Biochemist: The target is the type IV secretion system putative lipoprotein virB7, from the Chryseobacterium group.

Target sequence: MKKIIFFLSFLIILASCGSDDDICLNSESTPRLQIRFKNGAGQITRVENLIVDVDYGNGKPKNIITQTNVELVLVPLRIDDNPYTDIYFKTAKDGDSSKVRISYEKKAIYVSPACGFKVNYDDLKADLIKSDPVKNIESNETSLTDEGKINFYLHF

Starting minibinder: QEPSPLEEGKKFEEKLKAYLASKGGDEKVIKKFREEFKELLKENGFKRQPDEKLDEVFDSMLESIKQ

Backbone model:
């Protein structure tokens, strides 16, 4: 009965590999806001130097990105009661900072016992509170349920 | 830095699961779990969501646990 013992051992291994936290796919977690960039001619572009800070409500914006030659950014939005997230964009360390307010409606979603809960964001709206270096914001996808779609374009 | 609403929700789910596994099924007790869950979500960033939508989240969780 070696085949039965082997089969039972295999089943036990599969059950042990069912560590819930390790199996949860990225697409089943809270999505980050996807932002891409356009130049003055309205063409998709990379930003040579980009600094992105986010106000998560503790009085000091947190730096989440400092990168060169940036094609896109994925920005975690707030998960607390605040109905908006303020995001700051600079193209130079000592340069002007644009302030963008992203407002939304949050939705709690139960995914599965393995993944638990996630947050989706609906009715995304961007307000350019302080221009330069960002000149304009173009809205694209206003529902944020996964990271597969571009939400906004920033025009520089 | 602060506990996420997702972590608090998972802790609650574990308590509900334990109740159901022990001798669960009393509708008065499940009603208490439902009301506690909705308050938990409201305290953790969802107080602007309608009660009906919070009930849907609880129902989805409860049905998933029962399977």
């Amino acid at each position: 009965m070696k085949k039965i013992i082997f089969f039972l051992s295999f089943l036990i291994i599969l059950a042990s590999c069912g560590s819930d936290d390790d199996i949860c796919l990225n697409s089943e977690s809270t999505p980050r806001l996807q932002i891409r960039f356009k130049n003055g001619a309205g063409q998709i572009t990379r930003v040579e130097n980009l600094i992105v800070d986010v106000d998560y409500g503790n009085g000091k914006p947190k730096n989440i990105i400092t990168q060169t030659n940036v094609e896109l950014v994925l920005v975690p939005l707030r998960i607390d009661d605040n109905p908006y997230t303020d995001i700051y964009f600079k193209t130079a360390k000592d340069g002007d900072s644009s302030k963008v307010r992203i407002s939304y409606e949050k939705k709690a979603i139960y995914v599965s016992p393995a993944c638990g809960f996630k947050v989706n964001y609906d009715d995304l709206k961007a307000d350019l509170i302080k221009s330069d270096p960002v000149k304009n914001i173009e809205s694209n996808e206003t529902s944020l349920t996964d990271e597969g779609k571009i939400n906004f374009y920033l025009h520089f | 830095q602060e506990p996420s609403p997702l972590e608090e929700g998972k802790k609650f789910e574990e308590k509900l699961k334990a109740y159901l596994a022990s001798k669960g099924g009393d509708e008065k007790v499940i009603k208490k779990f439902r009301e506690e869950f909705k308050e938990l979500l409201k305290e953790n960033g969802f107080k602007r969501q309608p009660d009906e939508k919070l009930d849907e989240v609880f129902d989805s969780m409860l049905e998933s646990i029962k399977q």

Structural biologist: Every structure and every shift in binding here comes from prediction, not measurement.

Biochemist: The first mutant is M61S. In the binder's third helix, M61 rests against the target's Y110 and F117. What happens?

Structural biologist: Predicted affinity falls, and the binder cannot be placed reliably. Serine is probably too short and polar to cover those two aromatic rings.

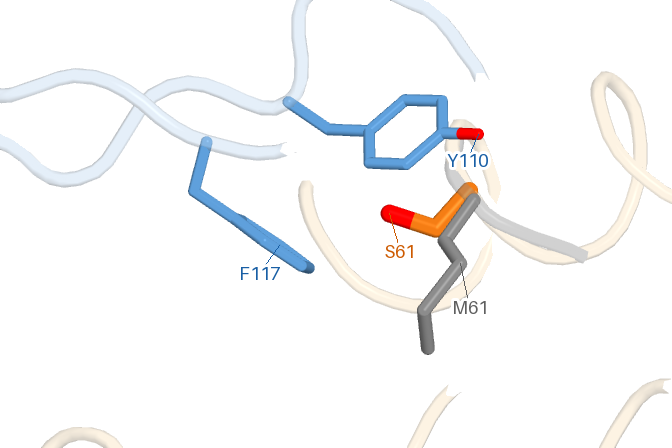
M61S beside target Y110 and F117, with the old side chain gray, the new one orange and target residues blue. In every panel, a dashed line is a polar contact in that particular model; some don't hold up in repeat predictions, and the text doesn't count them.

Biochemist: What about E13M? In the first helix, E13 lies against target Y110 and hydrogen-bonds to it.

Structural biologist: It is inferior by the score, with no dependable binding geometry. Methionine keeps the length but lacks the polar tip, so losing that hydrogen bond may be the cost.

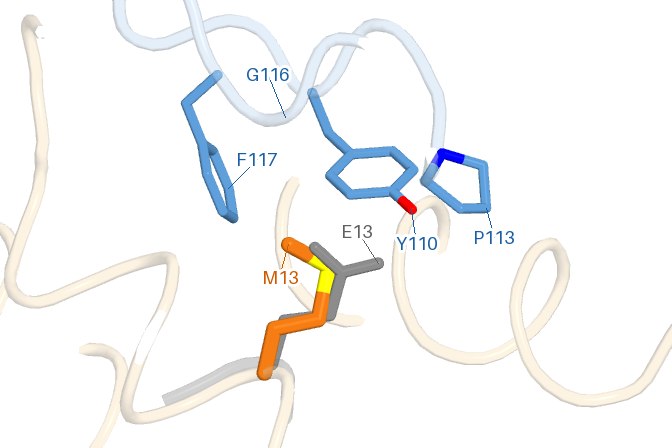
E13M with target Y110, P113, G116 and F117.

Biochemist: Next is L6A+F37M+F46R. L6, in the first helix, touches target F117 and K118, and F37, in the second, meets F117. The loop residue F46 nestles against target K106, K107, A108 and V119, its backbone hydrogen-bonded to D81.

Structural biologist: Predicted affinity falls, and the new contacts are uncertain. Three hydrophobic contacts change together, so no single swap takes the blame, though arginine seems ill suited beside two target lysines.

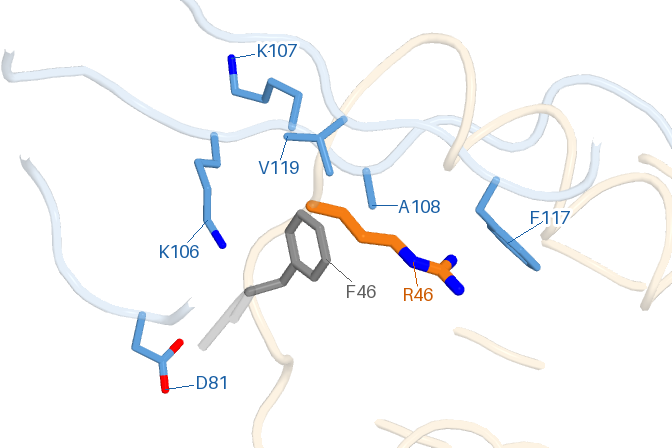
F46R with target D81, K106, K107, A108 and V119.

Biochemist: And F37W+L41D+F46A? It changes both those phenylalanines, plus L41 in the second helix, which grazes target A108.

Structural biologist: This mutant is inferior by the score and has no clear placement. Alanine removes a ring, aspartate adds charge near a nonpolar patch and tryptophan may crowd it. Any of these could matter.

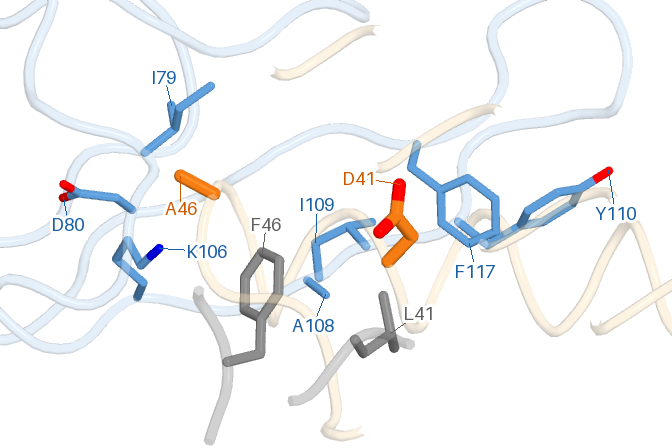
F46A and L41D with target K106, A108, Y110 and F117.

Biochemist: How does L41K+F46E+R48H fare? In the binder's loop, R48 forms a salt bridge with target E105.

Structural biologist: Its predicted affinity falls, leaving the docking unresolved. Two hydrophobic residues become charged, and the mostly neutral histidine is unlikely to keep the bridge, but the effects cannot be separated.

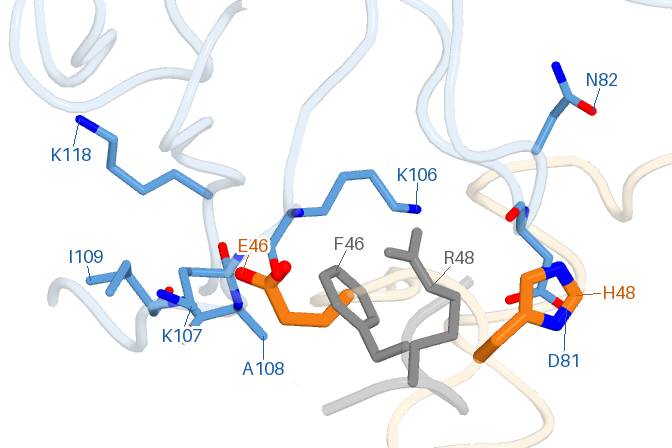
F46E and R48H with target D81, K106, K107 and A108.

Biochemist: Take F46Y alone, adding a hydroxyl to the ring that sits against target K106, K107, A108 and V119.

Structural biologist: By the score it is inferior, and its position on the target is unsure. Perhaps the site has no room or partner for a hydroxyl.

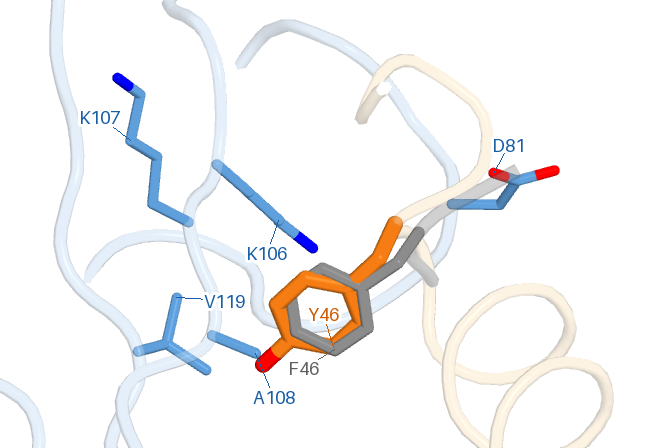
F46Y with target D81, K106, K107, A108 and V119.

Biochemist: What of E13W+F37L+S64I? E13 and the third helix's S64 both touch target Y110, while F37 touches target F117.

Structural biologist: Predicted affinity falls, with no trustworthy arrangement to inspect. Two bulkier residues might crowd Y110, or leucine might cover F117 less well.

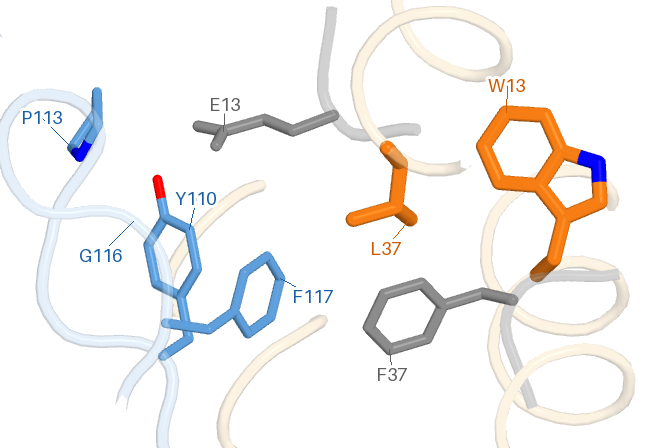
E13W and F37L with target Y110, P113, G116 and F117.

Biochemist: And R48V by itself, at the salt bridge to target E105?

Structural biologist: That is inferior by the score, so the starting design remains the incumbent. The complex is poorly defined, but valine cannot pair with glutamate, which suggests that the bridge contributes.

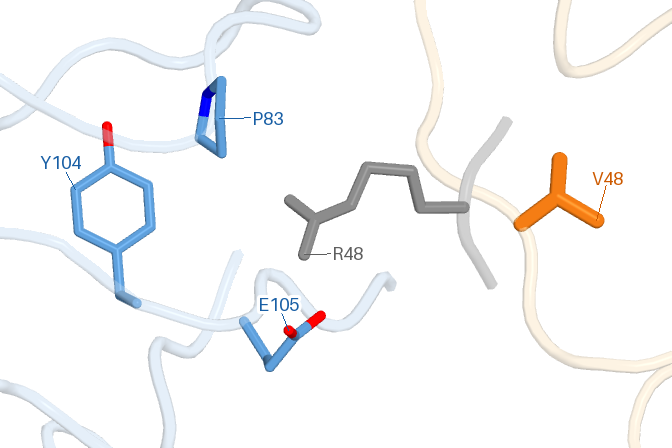
R48V with target P83, Y104 and E105.

Biochemist: K53D reverses a charge in the third helix, where K53 has no steady contact with the target. What follows?

Structural biologist: Predicted affinity rises sharply, and this becomes the incumbent. D53 only brushes target K107, too little to explain the size of the gain. Plausibly, repulsion between two lysines gives way to attraction, which needs no tight contact.

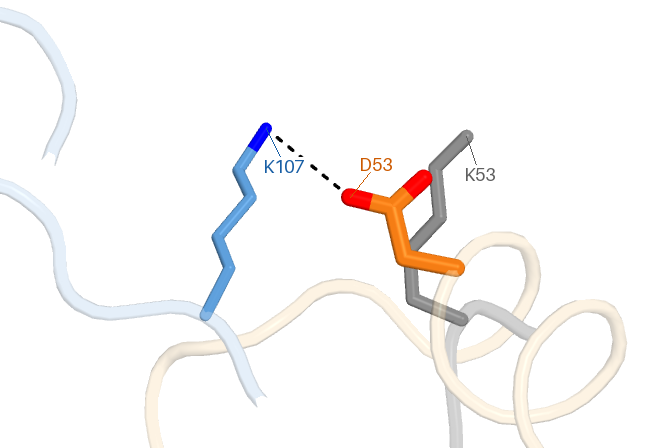
K53D with target K107.

Biochemist: With D53 in place, what does S64A do? Here S64 lies against target Y110 and P113.

Structural biologist: The mutant is superior by the score and takes over as incumbent. A64 touches the same two residues. Alanine favors helices and is nonpolar, so it probably steadies the third helix and suits those rings better.

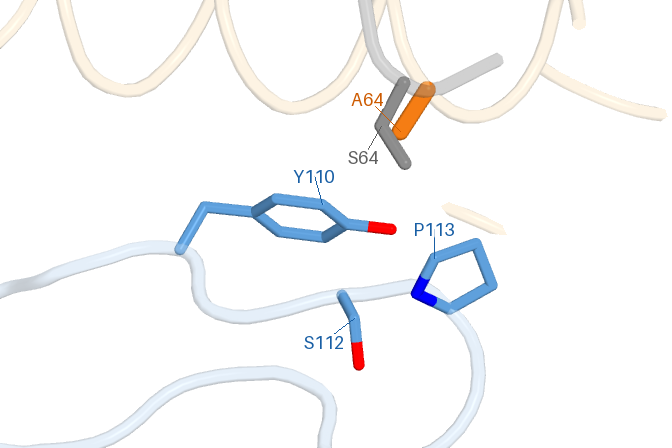
S64A with target Y110, S112 and P113.

Biochemist: On top of that comes E13Q+L41M+E43K. E13 hydrogen-bonds to target Y110, L41 skims target A108, and E43, in the second helix, has no lasting target contact.

Structural biologist: Predicted affinity rises, and all three swaps join the incumbent. Q13 keeps the Y110 contacts, and now also leans on target P113 and hydrogen-bonds to its backbone. M41 lightly touches target A108 and F117, while K43 finds no steady partner there.

Elsewhere, binder K10 moves its hydrogen bond from the backbone of target P113 to that of A114, and binder K47 loses its salt bridge to target D81. Glutamine's amide can donate a hydrogen bond where glutamate's carboxylate cannot, which may help, but the credit belongs to the set.

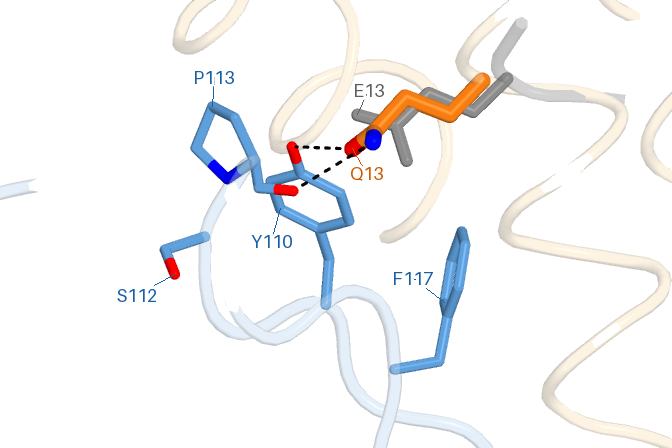
E13Q with target Y110, S112, P113 and F117.

Biochemist: How does F46Y do in this background? F46 still contacts target K106, K107, A108 and V119, with its backbone bonded to D81.

Structural biologist: It is far inferior by the score, with no reliable fit. Tyrosine loses in both backgrounds, suggesting that being aromatic is not enough here.

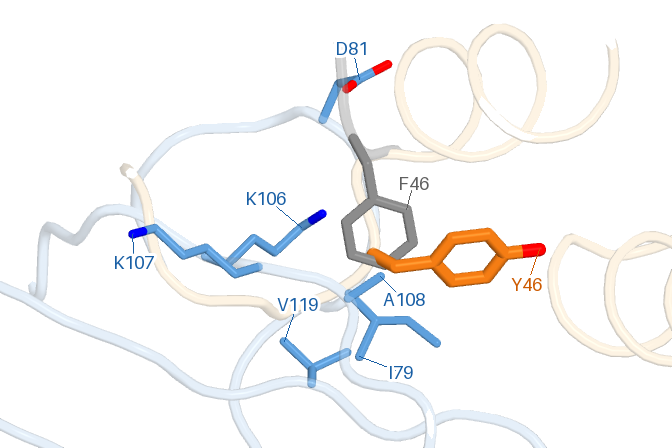
F46Y with target I79, D81, K106, K107, A108 and V119.

Biochemist: Consider L6K+F46L+A64S. L6 now touches target F117, K118 and V119, F46 occupies its usual site, and A64 meets target Y110 and P113.

Structural biologist: Predicted affinity falls steeply, and the contacts cannot be read with confidence. A64S undoes an earlier gain, lysine may repel target K118, and leucine may underfill the phenylalanine's site. Their shares are unknown.

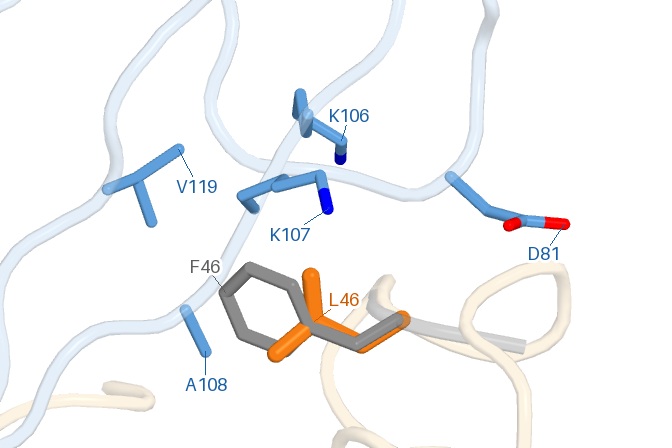
F46L with target D81, K106, K107, A108 and V119.

Biochemist: What about Q13I? Q13 touches and hydrogen-bonds to both Y110 and P113 on the target.

Structural biologist: By the score, it is far inferior to the incumbent. I13 sits against target Y110, G116 and F117, but both hydrogen bonds are gone. Binder L6, S60 and A64 also lose contact with target K118, Y110 and P113, respectively. As methionine also lost here, a polar tip probably helps align the binder.

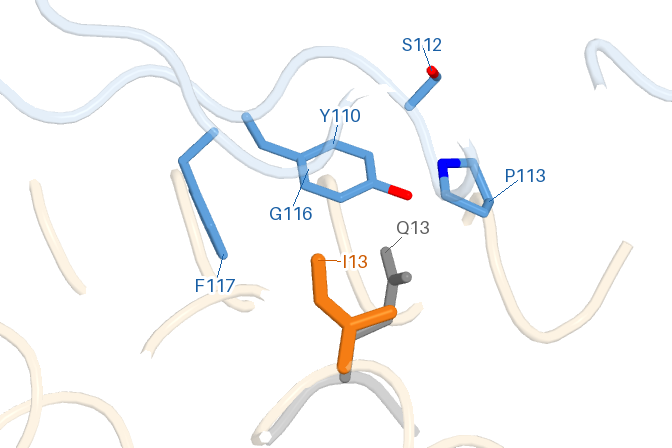
Q13I with target Y110, P113, G116 and F117.

Biochemist: And G45K? In the binder's loop, the backbone of G45 hydrogen-bonds to target K106.

Structural biologist: There is a large fall in predicted affinity, and no convincing placement. The loop may need a backbone shape that favors glycine, or the added lysine may repel K106.

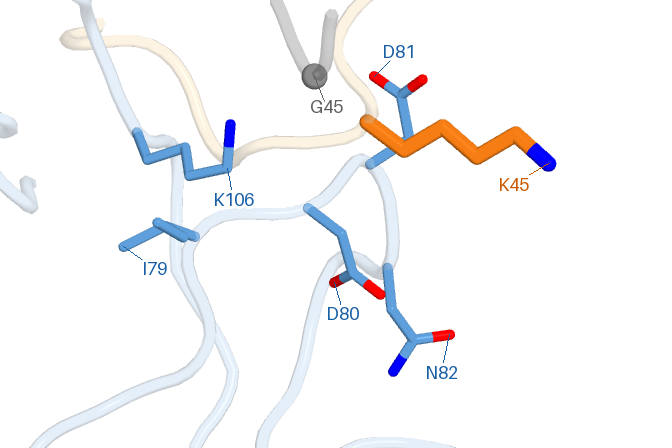
G45K with target D80, D81 and K106.

Biochemist: F46D puts an acid where the ring meets target K106, K107, A108 and V119. How does it compare?

Structural biologist: It is far inferior by the score, and its binding mode is unclear. The nearby lysines apparently cannot make up for the lost ring, perhaps because it is their hydrocarbon stems that line this site.

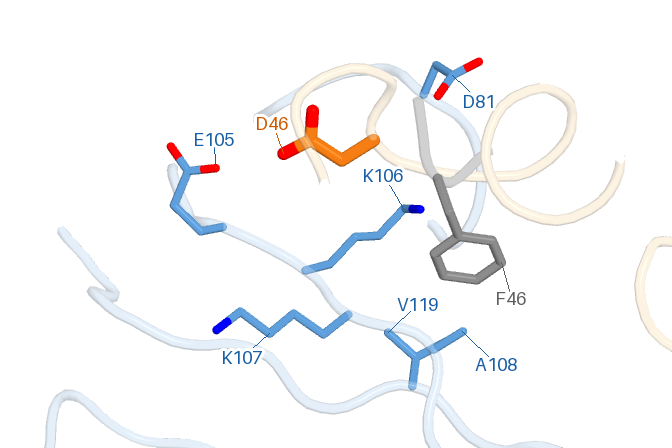
F46D with target D81, K106, K107, A108 and V119.

Biochemist: Which design is best overall?

Structural biologist: The incumbent carrying E13Q+L41M+E43K+K53D+S64A. It is far superior to the start by the score, with a confidently modelled interface in which D53 forms a salt bridge to target K107.

Its sequence: QEPSPLEEGKKFQEKLKAYLASKGGDEKVIKKFREEFKELMKKNGFKRQPDEDLDEVFDSMLEAIKQ

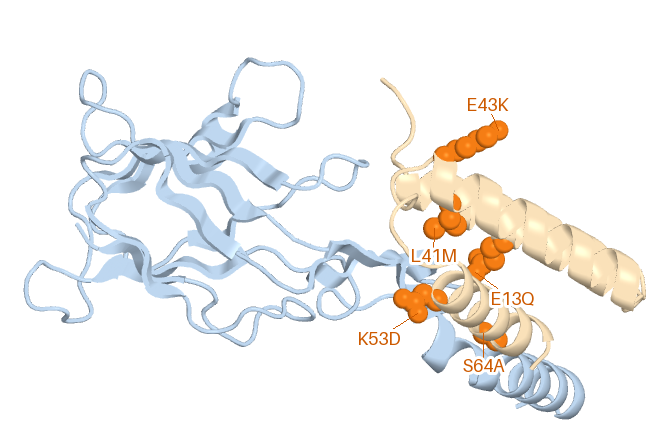
The final complex, with the target pale blue, the binder pale orange and side chains that differ from the start as orange spheres.

Biochemist: So what does this target want from a binder?

Structural biologist: The predictions favor nonpolar cover for its strands: binder F46 against target K106, K107, A108 and V119, binder L6, F37 and M61 around target F117, and a small A64 beside target Y110 and P113. The case for L6 and F37 is less direct, since they change only alongside other swaps.

Around that core, they favor a hydrogen-bonding side chain such as glutamine at binder position 13, glycine at 45, and complementary charges, with R48 facing target E105 and D53 facing target K107. They argue against replacing F46, even with tyrosine, shrinking M61 to serine, making position 13 hydrophobic, or having lysine at 45 or 53, near the target's own lysines.